# Mutating a minibinder against glutathione peroxidase

The target is glutathione peroxidase from Alphaproteobacteria.

Target sequence: MAAERVHGLEFPGIDGEALDLDRFEGQPLLLANTASRCGFTQQYAALQDLWQRYRDQGLVVIGMPSGDFNQELADAEAIRSFCEVNFGIDFPMTDKLATRGPDRHPFFAAVEAQLGAAALPRWNFHKYLVDRDGNLVAAWPSQVRPDSAEIRRAIQSVL

Starting binder: QSFVEILMDEGKSYVEYLKENGEPLDDEPAEYMFETAKANFGEVDEATLKEGREKLKKYMKEAAQ

The predicted pose of the binder on its target:
Amino acid sequence: MAAERVHGLEFPGIDGEALDLDRFEGQPLLLANTASRCGFTQQYAALQDLWQRYRDQGLVVIGMPSGDFNQELADAEAIRSFCEVNFGIDFPMTDKLATRGPDRHPFFAAVEAQLGAAALPRWNFHKYLVDRDGNLVAAWPSQVRPDSAEIRRAIQSVL
Amino acid sequence: QSFVEILMDEGKSYVEYLKENGEPLDDEPAEYMFETAKANFGEVDEATLKEGREKLKKYMKEAAQ
């Protein structure tokens, strides 16, 4: 099977409406799997800063909440409220997704196919960079903050 | 919240995750979570780093029973 372009993927949106990524065709994407109760939630603030800084140059930041690591809230409204109230998040967010197992969202199958199994999330706040053509070009584990020079340099390379 | 408190909260959730998924509870997962928390927390003195690493390893070893 040819590798799927990320802009062809469909997500459930946190607001109950579909979040189809073809609306961002031609734009680079930075996606992260997230959780509201994680000790690393300052990464939300860093992701929001990247969104504010690069949105006028085409970057779209997308949050993908997941309960897989036992640190997420029960429902989408609680997640949305937490993110808005605590971090002022206004980038697009999906509804809760599975990141592993047979019910994982197709995005994670694309990660495995294009970047290998080592790029699958091992914890909350794994980040994924997608270029303007829809190809996964980089991934970073929870240890690499979104505001690192490494991630900023990679974003600039796909703007 | 202190580095050790954050580390142990993350570590306990990680142990729960590992058990749910049949993953081993050996030194590698403990080191992974320690390094991840260290990278996310910021400046921490060496004594506090040592304390956290030792507490998490002990917790994970005990949970492996």

All structures here are computed, so every effect on binding is a prediction rather than a measurement.

## Glutamate 10 to tyrosine, glutamate 16 to threonine, tyrosine 17 to valine

In the binder's first helix, Glu10 hydrogen-bonds to the target's Gln71, Trp123 and Gly39 backbone. Glu16 touches target Asn70, and Tyr17 meets target Phe69 and Arg100.

Predicted affinity falls sharply. Tyr10 keeps only the backbone bond and Val17 loses Arg100, suggesting that packing cannot replace these polar contacts.

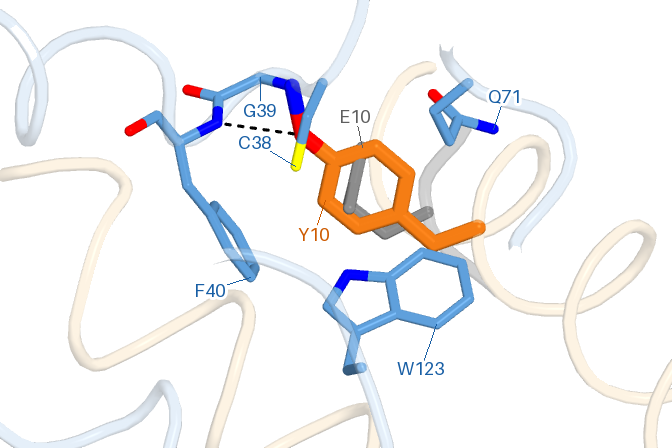
Glutamate 10 to tyrosine, with the old side chain gray, the new one orange, and target residues including Gln71 and Trp123 blue. Each close-up shows one of several predicted models, with close polar atoms joined by dashes; a bond that most other predictions lack is treated as absent in the text.

## Glutamate 10 to phenylalanine, glutamate 20 to leucine, tyrosine 32 to tryptophan

Like Glu10, Glu20 supplies hydrogen bonding, in its case to target Asn70. Tyr32, in the second helix, rests against target Arg122 and Trp123.

This candidate is predicted to be very harmful. It cannot be placed reliably on the target, perhaps because phenylalanine and leucine side chains cannot hydrogen-bond.

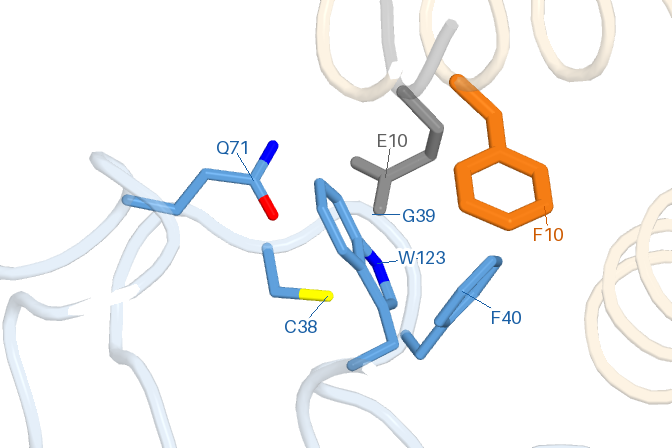
Glutamate 10 to phenylalanine beside target Gln71 and Trp123.

## Glutamate 16 to arginine, asparagine 40 to tyrosine

Glu16 touches target Asn70. In the second helix, Asn40 lies against target Phe40 and hydrogen-bonds to Gln43, Ser142 and Arg145.

The pair is predicted to impair binding. Tyr40 makes broad contact, but Arg16 leaves Asn70 and binder Ser13 loses target Gln71, which may outweigh that gain.

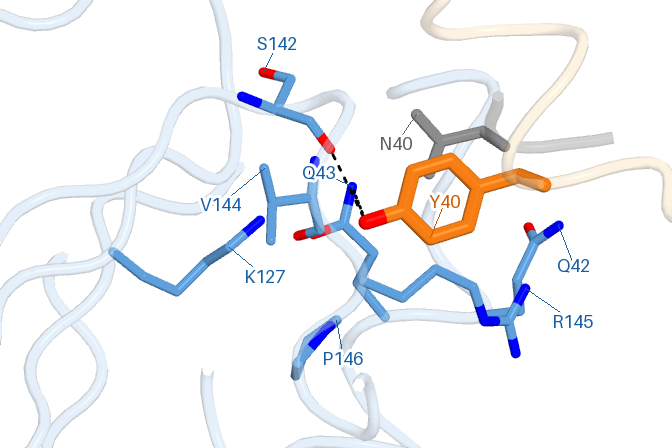
Asparagine 40 to tyrosine near target Gln43, Ser142 and Arg145.

## Glutamates 10 and 20 to aspartate, proline 29 to arginine

Both glutamates form hydrogen bonds, while Pro29, in the second helix, grazes target Arg122.

Predicted affinity falls. Asp10 loses the bond to target Trp123, and Asp20 hardly reaches target Asn70. The shorter acids probably lack reach, and Arg29 may repel the nearby Arg122.

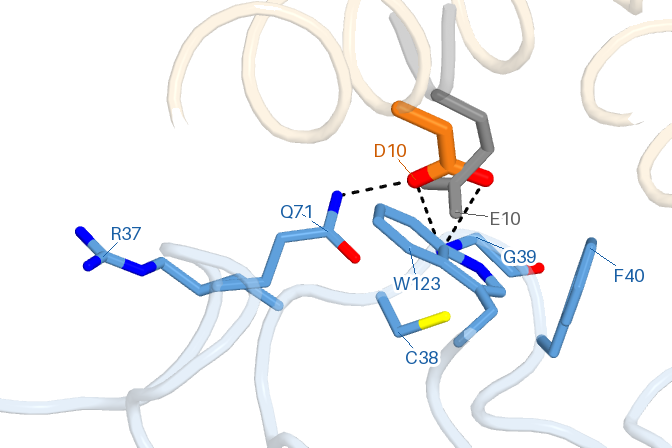
Glutamate 10 to aspartate beside target Gly39, Gln71 and Trp123.

## Tyrosine 14 to leucine, tyrosine 32 to threonine, alanine 39 to aspartate

These tyrosines, one on each helix, contact target Arg122 and Trp123. Ala39 touches target Gln143.

The mutations are predicted to impair binding severely, and no dependable complex emerges. Removing both rings plausibly leaves Trp123 poorly covered.

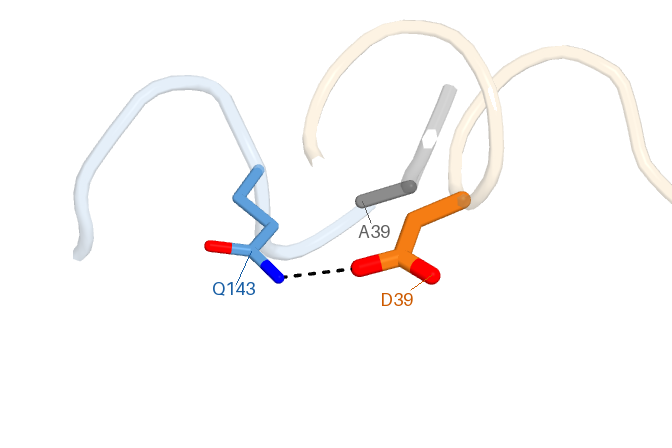
Alanine 39 to aspartate beside target Gln143.

## Glutamate 16 to lysine, asparagine 40 to tyrosine, phenylalanine 41 to leucine

Glu16 meets target Asn70 and Asn40 bonds around target Gln43, while Phe41 makes no lasting target contact.

Predicted affinity falls steeply. Tyr40 again packs broadly, but Lys16 only brushes Asn70, and binder Tyr32 loses target Trp123. The contacts do not fully explain so large a drop.

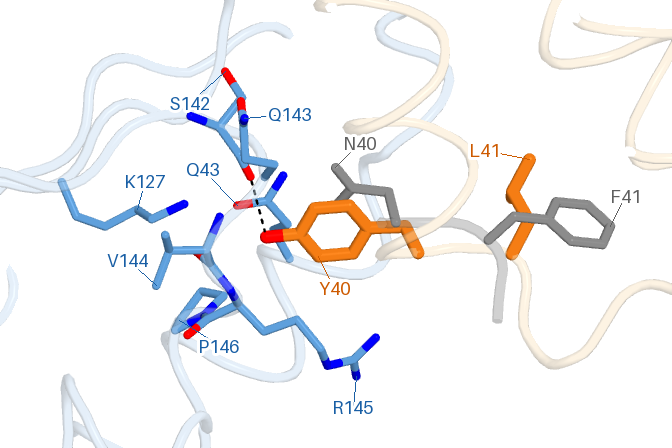
Asparagine 40 to tyrosine and phenylalanine 41 to leucine, with target Gln43 and Arg145.

## Glutamate 16 to threonine, alanine 37 to tyrosine, asparagine 40 to threonine

The baseline is still the starting binder, whose Glu16 touches target Asn70 while Ala37 and Asn40 meet target Phe40.

This candidate is predicted to be helpful and becomes the baseline. Thr16 keeps Asn70, and Thr40 packs without asparagine's hydrogen bonds. Tyr37 spans target Phe40 and Trp123, taking over Glu10's hydrogen bond to Trp123. A ring carrying a hydroxyl likely suits this aromatic patch.

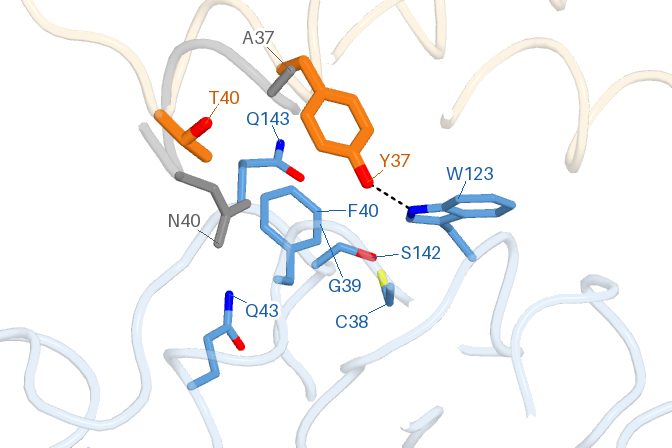
Asparagine 40 to threonine and alanine 37 to tyrosine, with target Phe40 and Trp123.

## Tyrosine 14 to histidine, tyrosine 37 to methionine

Both tyrosines lean on target Trp123, and Tyr14 hydrogen-bonds to target Arg122.

Replacing them is predicted to be very harmful, leaving the binder's placement uncertain. Histidine is shorter and methionine has neither ring nor hydroxyl, so the fit around Trp123 probably suffers.

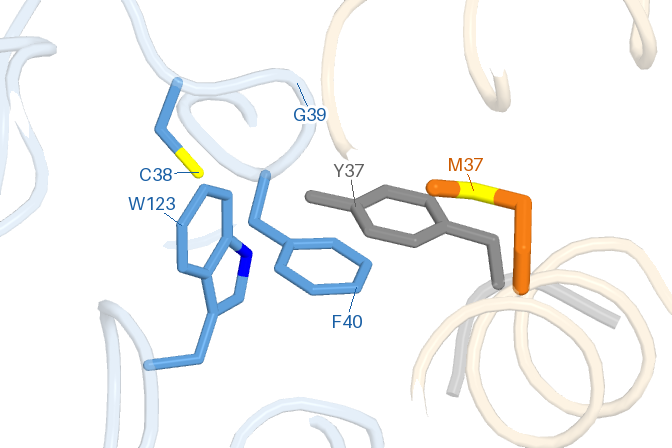
Tyrosine 37 to methionine, overlaid on the baseline's pose beside target Phe40 and Trp123.

## Tyrosine 37 to alanine, threonine 40 to asparagine

Tyr37 bridges target Phe40 and Trp123, and Thr40 touches target Phe40 and Gln143.

With both reverted, predicted affinity falls, although the original hydrogen bonds of Asn40 and Glu10 return. Since Thr16 stays, this supports a joint benefit from Tyr37 and Thr40 without separating them.

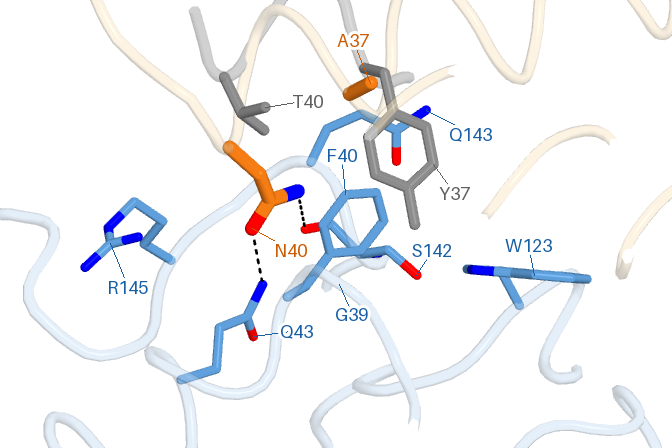
Threonine 40 to asparagine and tyrosine 37 to alanine, with target Phe40 and Trp123.

## Tyrosine 17 to leucine, glutamate 28 to alanine

Tyr17 lies against target Phe69 and hydrogen-bonds to Arg100. Glu28, in the second helix, forms a salt bridge with target Arg122.

The pair is predicted to impair binding greatly, with no trustworthy bound arrangement. Both arginines lose a polar partner, a likely cause.

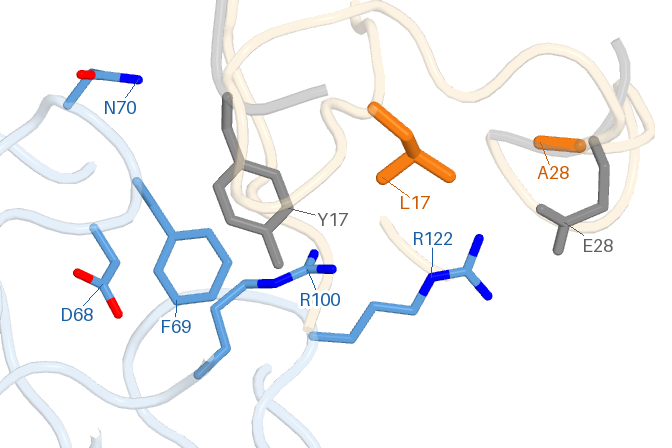
Tyrosine 17 to leucine and glutamate 28 to alanine, overlaid on the baseline's pose with target Phe69, Arg100 and Arg122.

## Tyrosine 17 to methionine, glutamate 28 to arginine

In the baseline, these residues engage target Arg100 and Arg122, respectively.

Predicted affinity falls sharply, and the docking is unresolved. Methionine lacks tyrosine's hydroxyl, and Arg28 may turn attraction into repulsion.

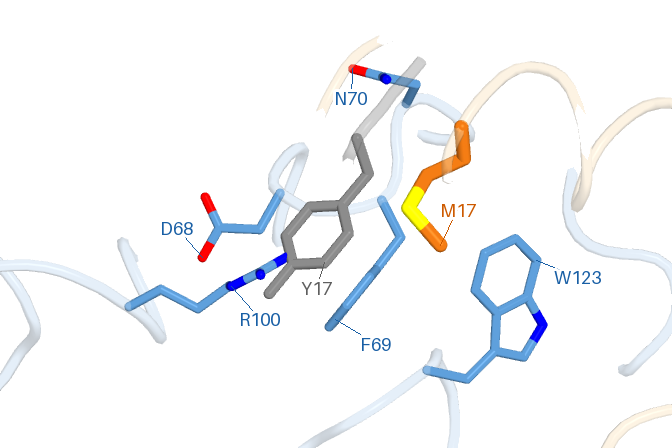
Tyrosine 17 to methionine near target Phe69 and Arg100.

## Glutamate 10 to phenylalanine, serine 13 to alanine, threonine 36 to aspartate

Glu10 and Ser13 contact target Gln71, while Thr36, in the second helix, touches target Phe40.

This combination is predicted to be very harmful and yields no convincing complex. It presumably deprives Gln71 of polar partners while pressing a charge against a hydrophobic ring.

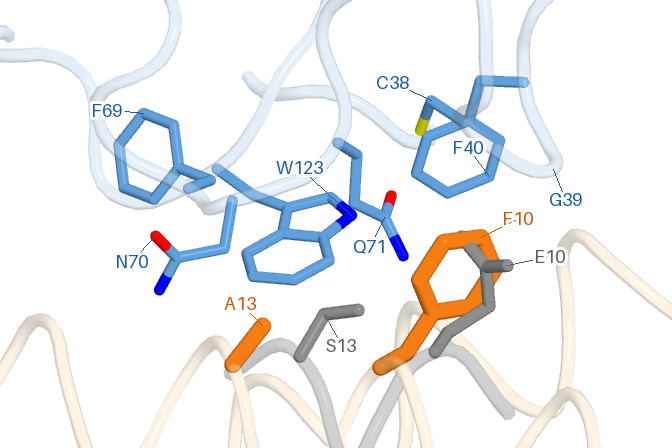
Glutamate 10 to phenylalanine and serine 13 to alanine, with target Gln71 and Trp123.

## Threonine 16 to methionine, glutamate 28 to aspartate

Thr16 touches target Asn70, and Glu28 pairs with target Arg122.

These mutations are predicted to impair binding. Met16 keeps its contact, but Asp28 loses the salt bridge, suggesting that length matters as well as charge.

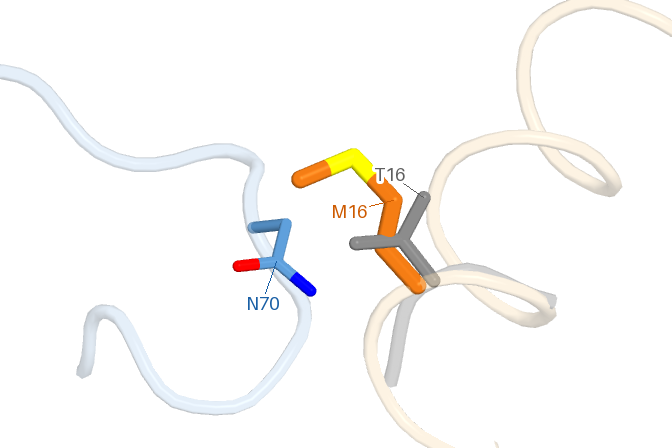
Threonine 16 to methionine beside target Asn70.

## Tyrosine 37 to tryptophan, threonine 40 to arginine

Both residues touch target Phe40, with Tyr37 also reaching target Trp123 and Thr40 target Gln143.

Predicted affinity falls a long way. Trp37 loses Trp123, Arg40 loses Gln143, and binder Thr16 slips off target Asn70. Extra bulk alone seems insufficient here.

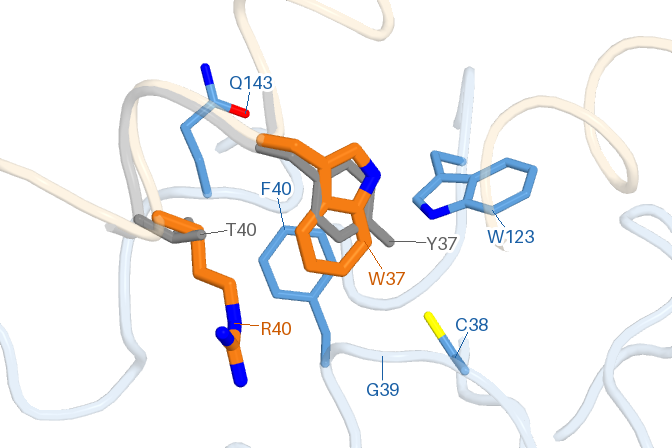
Tyrosine 37 to tryptophan and threonine 40 to arginine, with target Phe40, Trp123 and Gln143.

## Alanine 39 to serine, threonine 40 to tryptophan

These second-helix neighbors both touch target Gln143, and Thr40 also meets target Phe40.

Predicted affinity rises, and both mutations join the baseline. Ser39 keeps Gln143. Trp40 retains threonine's contacts and adds target Gln42, Gln43 and Arg145, bonding to the last through its backbone. Its broad ring probably covers this surface better, though serine may contribute.

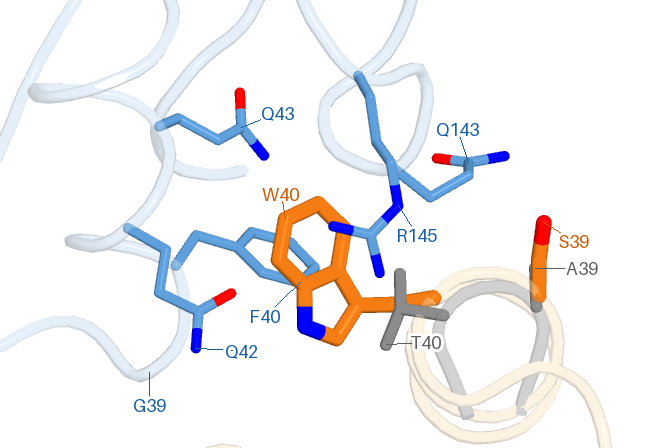
Threonine 40 to tryptophan and alanine 39 to serine, with target Phe40, Gln43, Gln143 and Arg145.

## Glutamate 10 to leucine, tyrosines 17 and 37 to phenylalanine

Each makes hydrogen bonds: Glu10 to target Gly39 and Gln71, Tyr17 to target Arg100, and Tyr37 to target Trp123.

The candidate is predicted to be highly harmful. Those bonds vanish, and although Leu10 and Phe17 still pack, Phe37 nearly leaves the target. The polar tips likely help position these side chains.

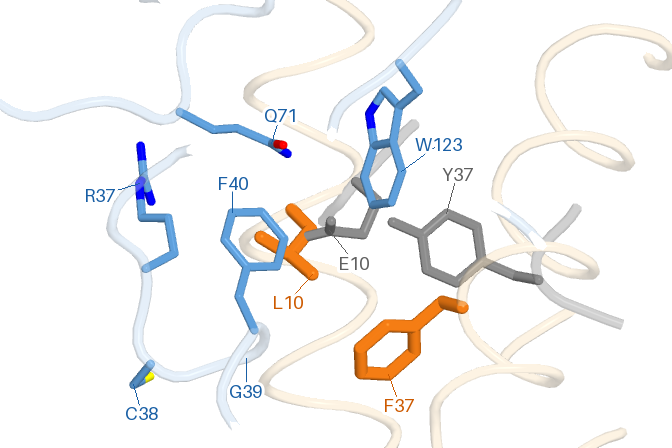
Glutamate 10 to leucine and tyrosine 37 to phenylalanine, with target Phe40, Gln71 and Trp123.

## Glutamate 20 to isoleucine, proline 29 to glutamine

Glu20 hydrogen-bonds to target Asn70, while Pro29 skims target Arg122.

Predicted affinity falls steeply. Gln29 gains a bond to Arg122, but Ile20 scarcely meets Asn70 and binder Trp40 loses target Gln42. Losing the Asn70 bond may matter, though the size of the drop is hard to explain.

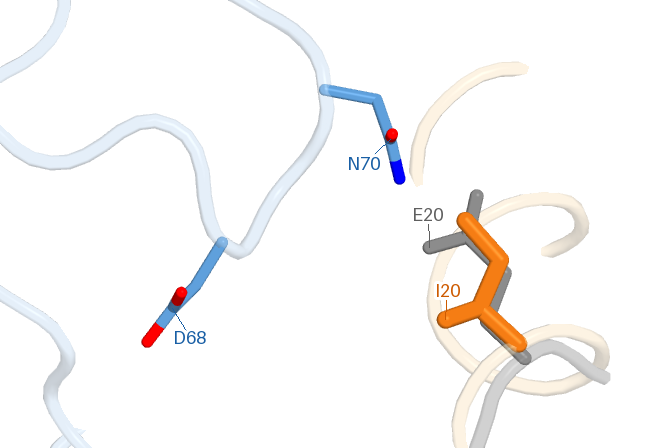
Glutamate 20 to isoleucine near target Asp68 and Asn70.

## Glutamate 23 to isoleucine, methionine 33 to valine, tyrosine 37 to isoleucine

From the loop between the helices, Glu23 forms a salt bridge with target Arg100. Met33 and Tyr37 rest on target Trp123.

Together the mutations are predicted to impair binding severely, and the model finds no reliable fit. The branched replacements remove a charge and probably fall short of Trp123.

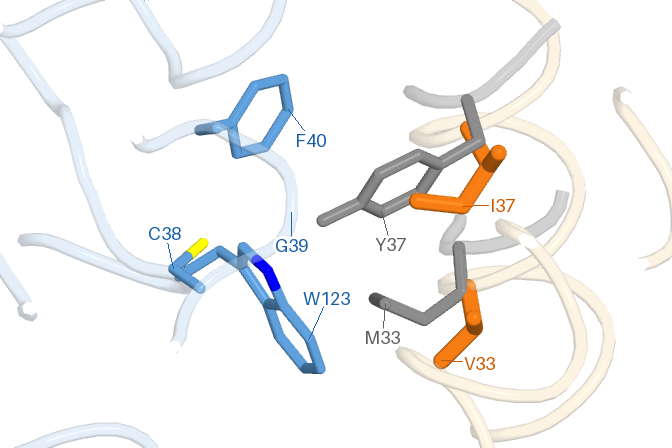
Tyrosine 37 to isoleucine and methionine 33 to valine, with target Phe40 and Trp123.

## The resulting binder

The best design carries glutamate 16 to threonine, alanine 37 to tyrosine, alanine 39 to serine and asparagine 40 to tryptophan. Its predicted binding is far better than the starting binder's, and its interface is modeled with confidence.

Final sequence: QSFVEILMDEGKSYVTYLKENGEPLDDEPAEYMFETYKSWFGEVDEATLKEGREKLKKYMKEAAQ

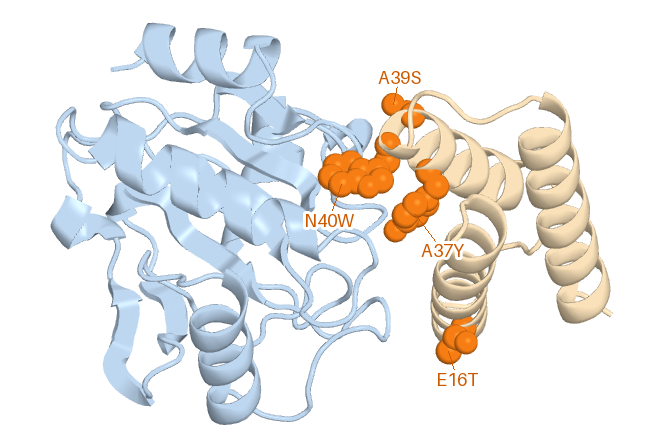
The final complex, with the target pale blue, the binder pale orange and the mutated side chains as orange spheres.

## What this target wants

The predictions favor aromatic packing around the target's Phe40 and Trp123: binder tyrosines at 14, 32 and 37, supported by Met33 and Thr36. At binder position 40 they favor tryptophan, alongside Ser39, whereas candidates with tyrosine or arginine there lose ground.

They also favor polar side chains with enough reach. Binder Glu10 serves target Gly39 and Gln71, Glu20 serves target Asn70, Tyr17 and Glu23 serve target Arg100, and Glu28 serves target Arg122.

Because mutations come in groups, individual roles remain inferences. Still, the predictions argue against shortening these glutamates or making them hydrophobic, stripping the tyrosines of rings or hydroxyls, and placing positive charge beside the target's Arg122.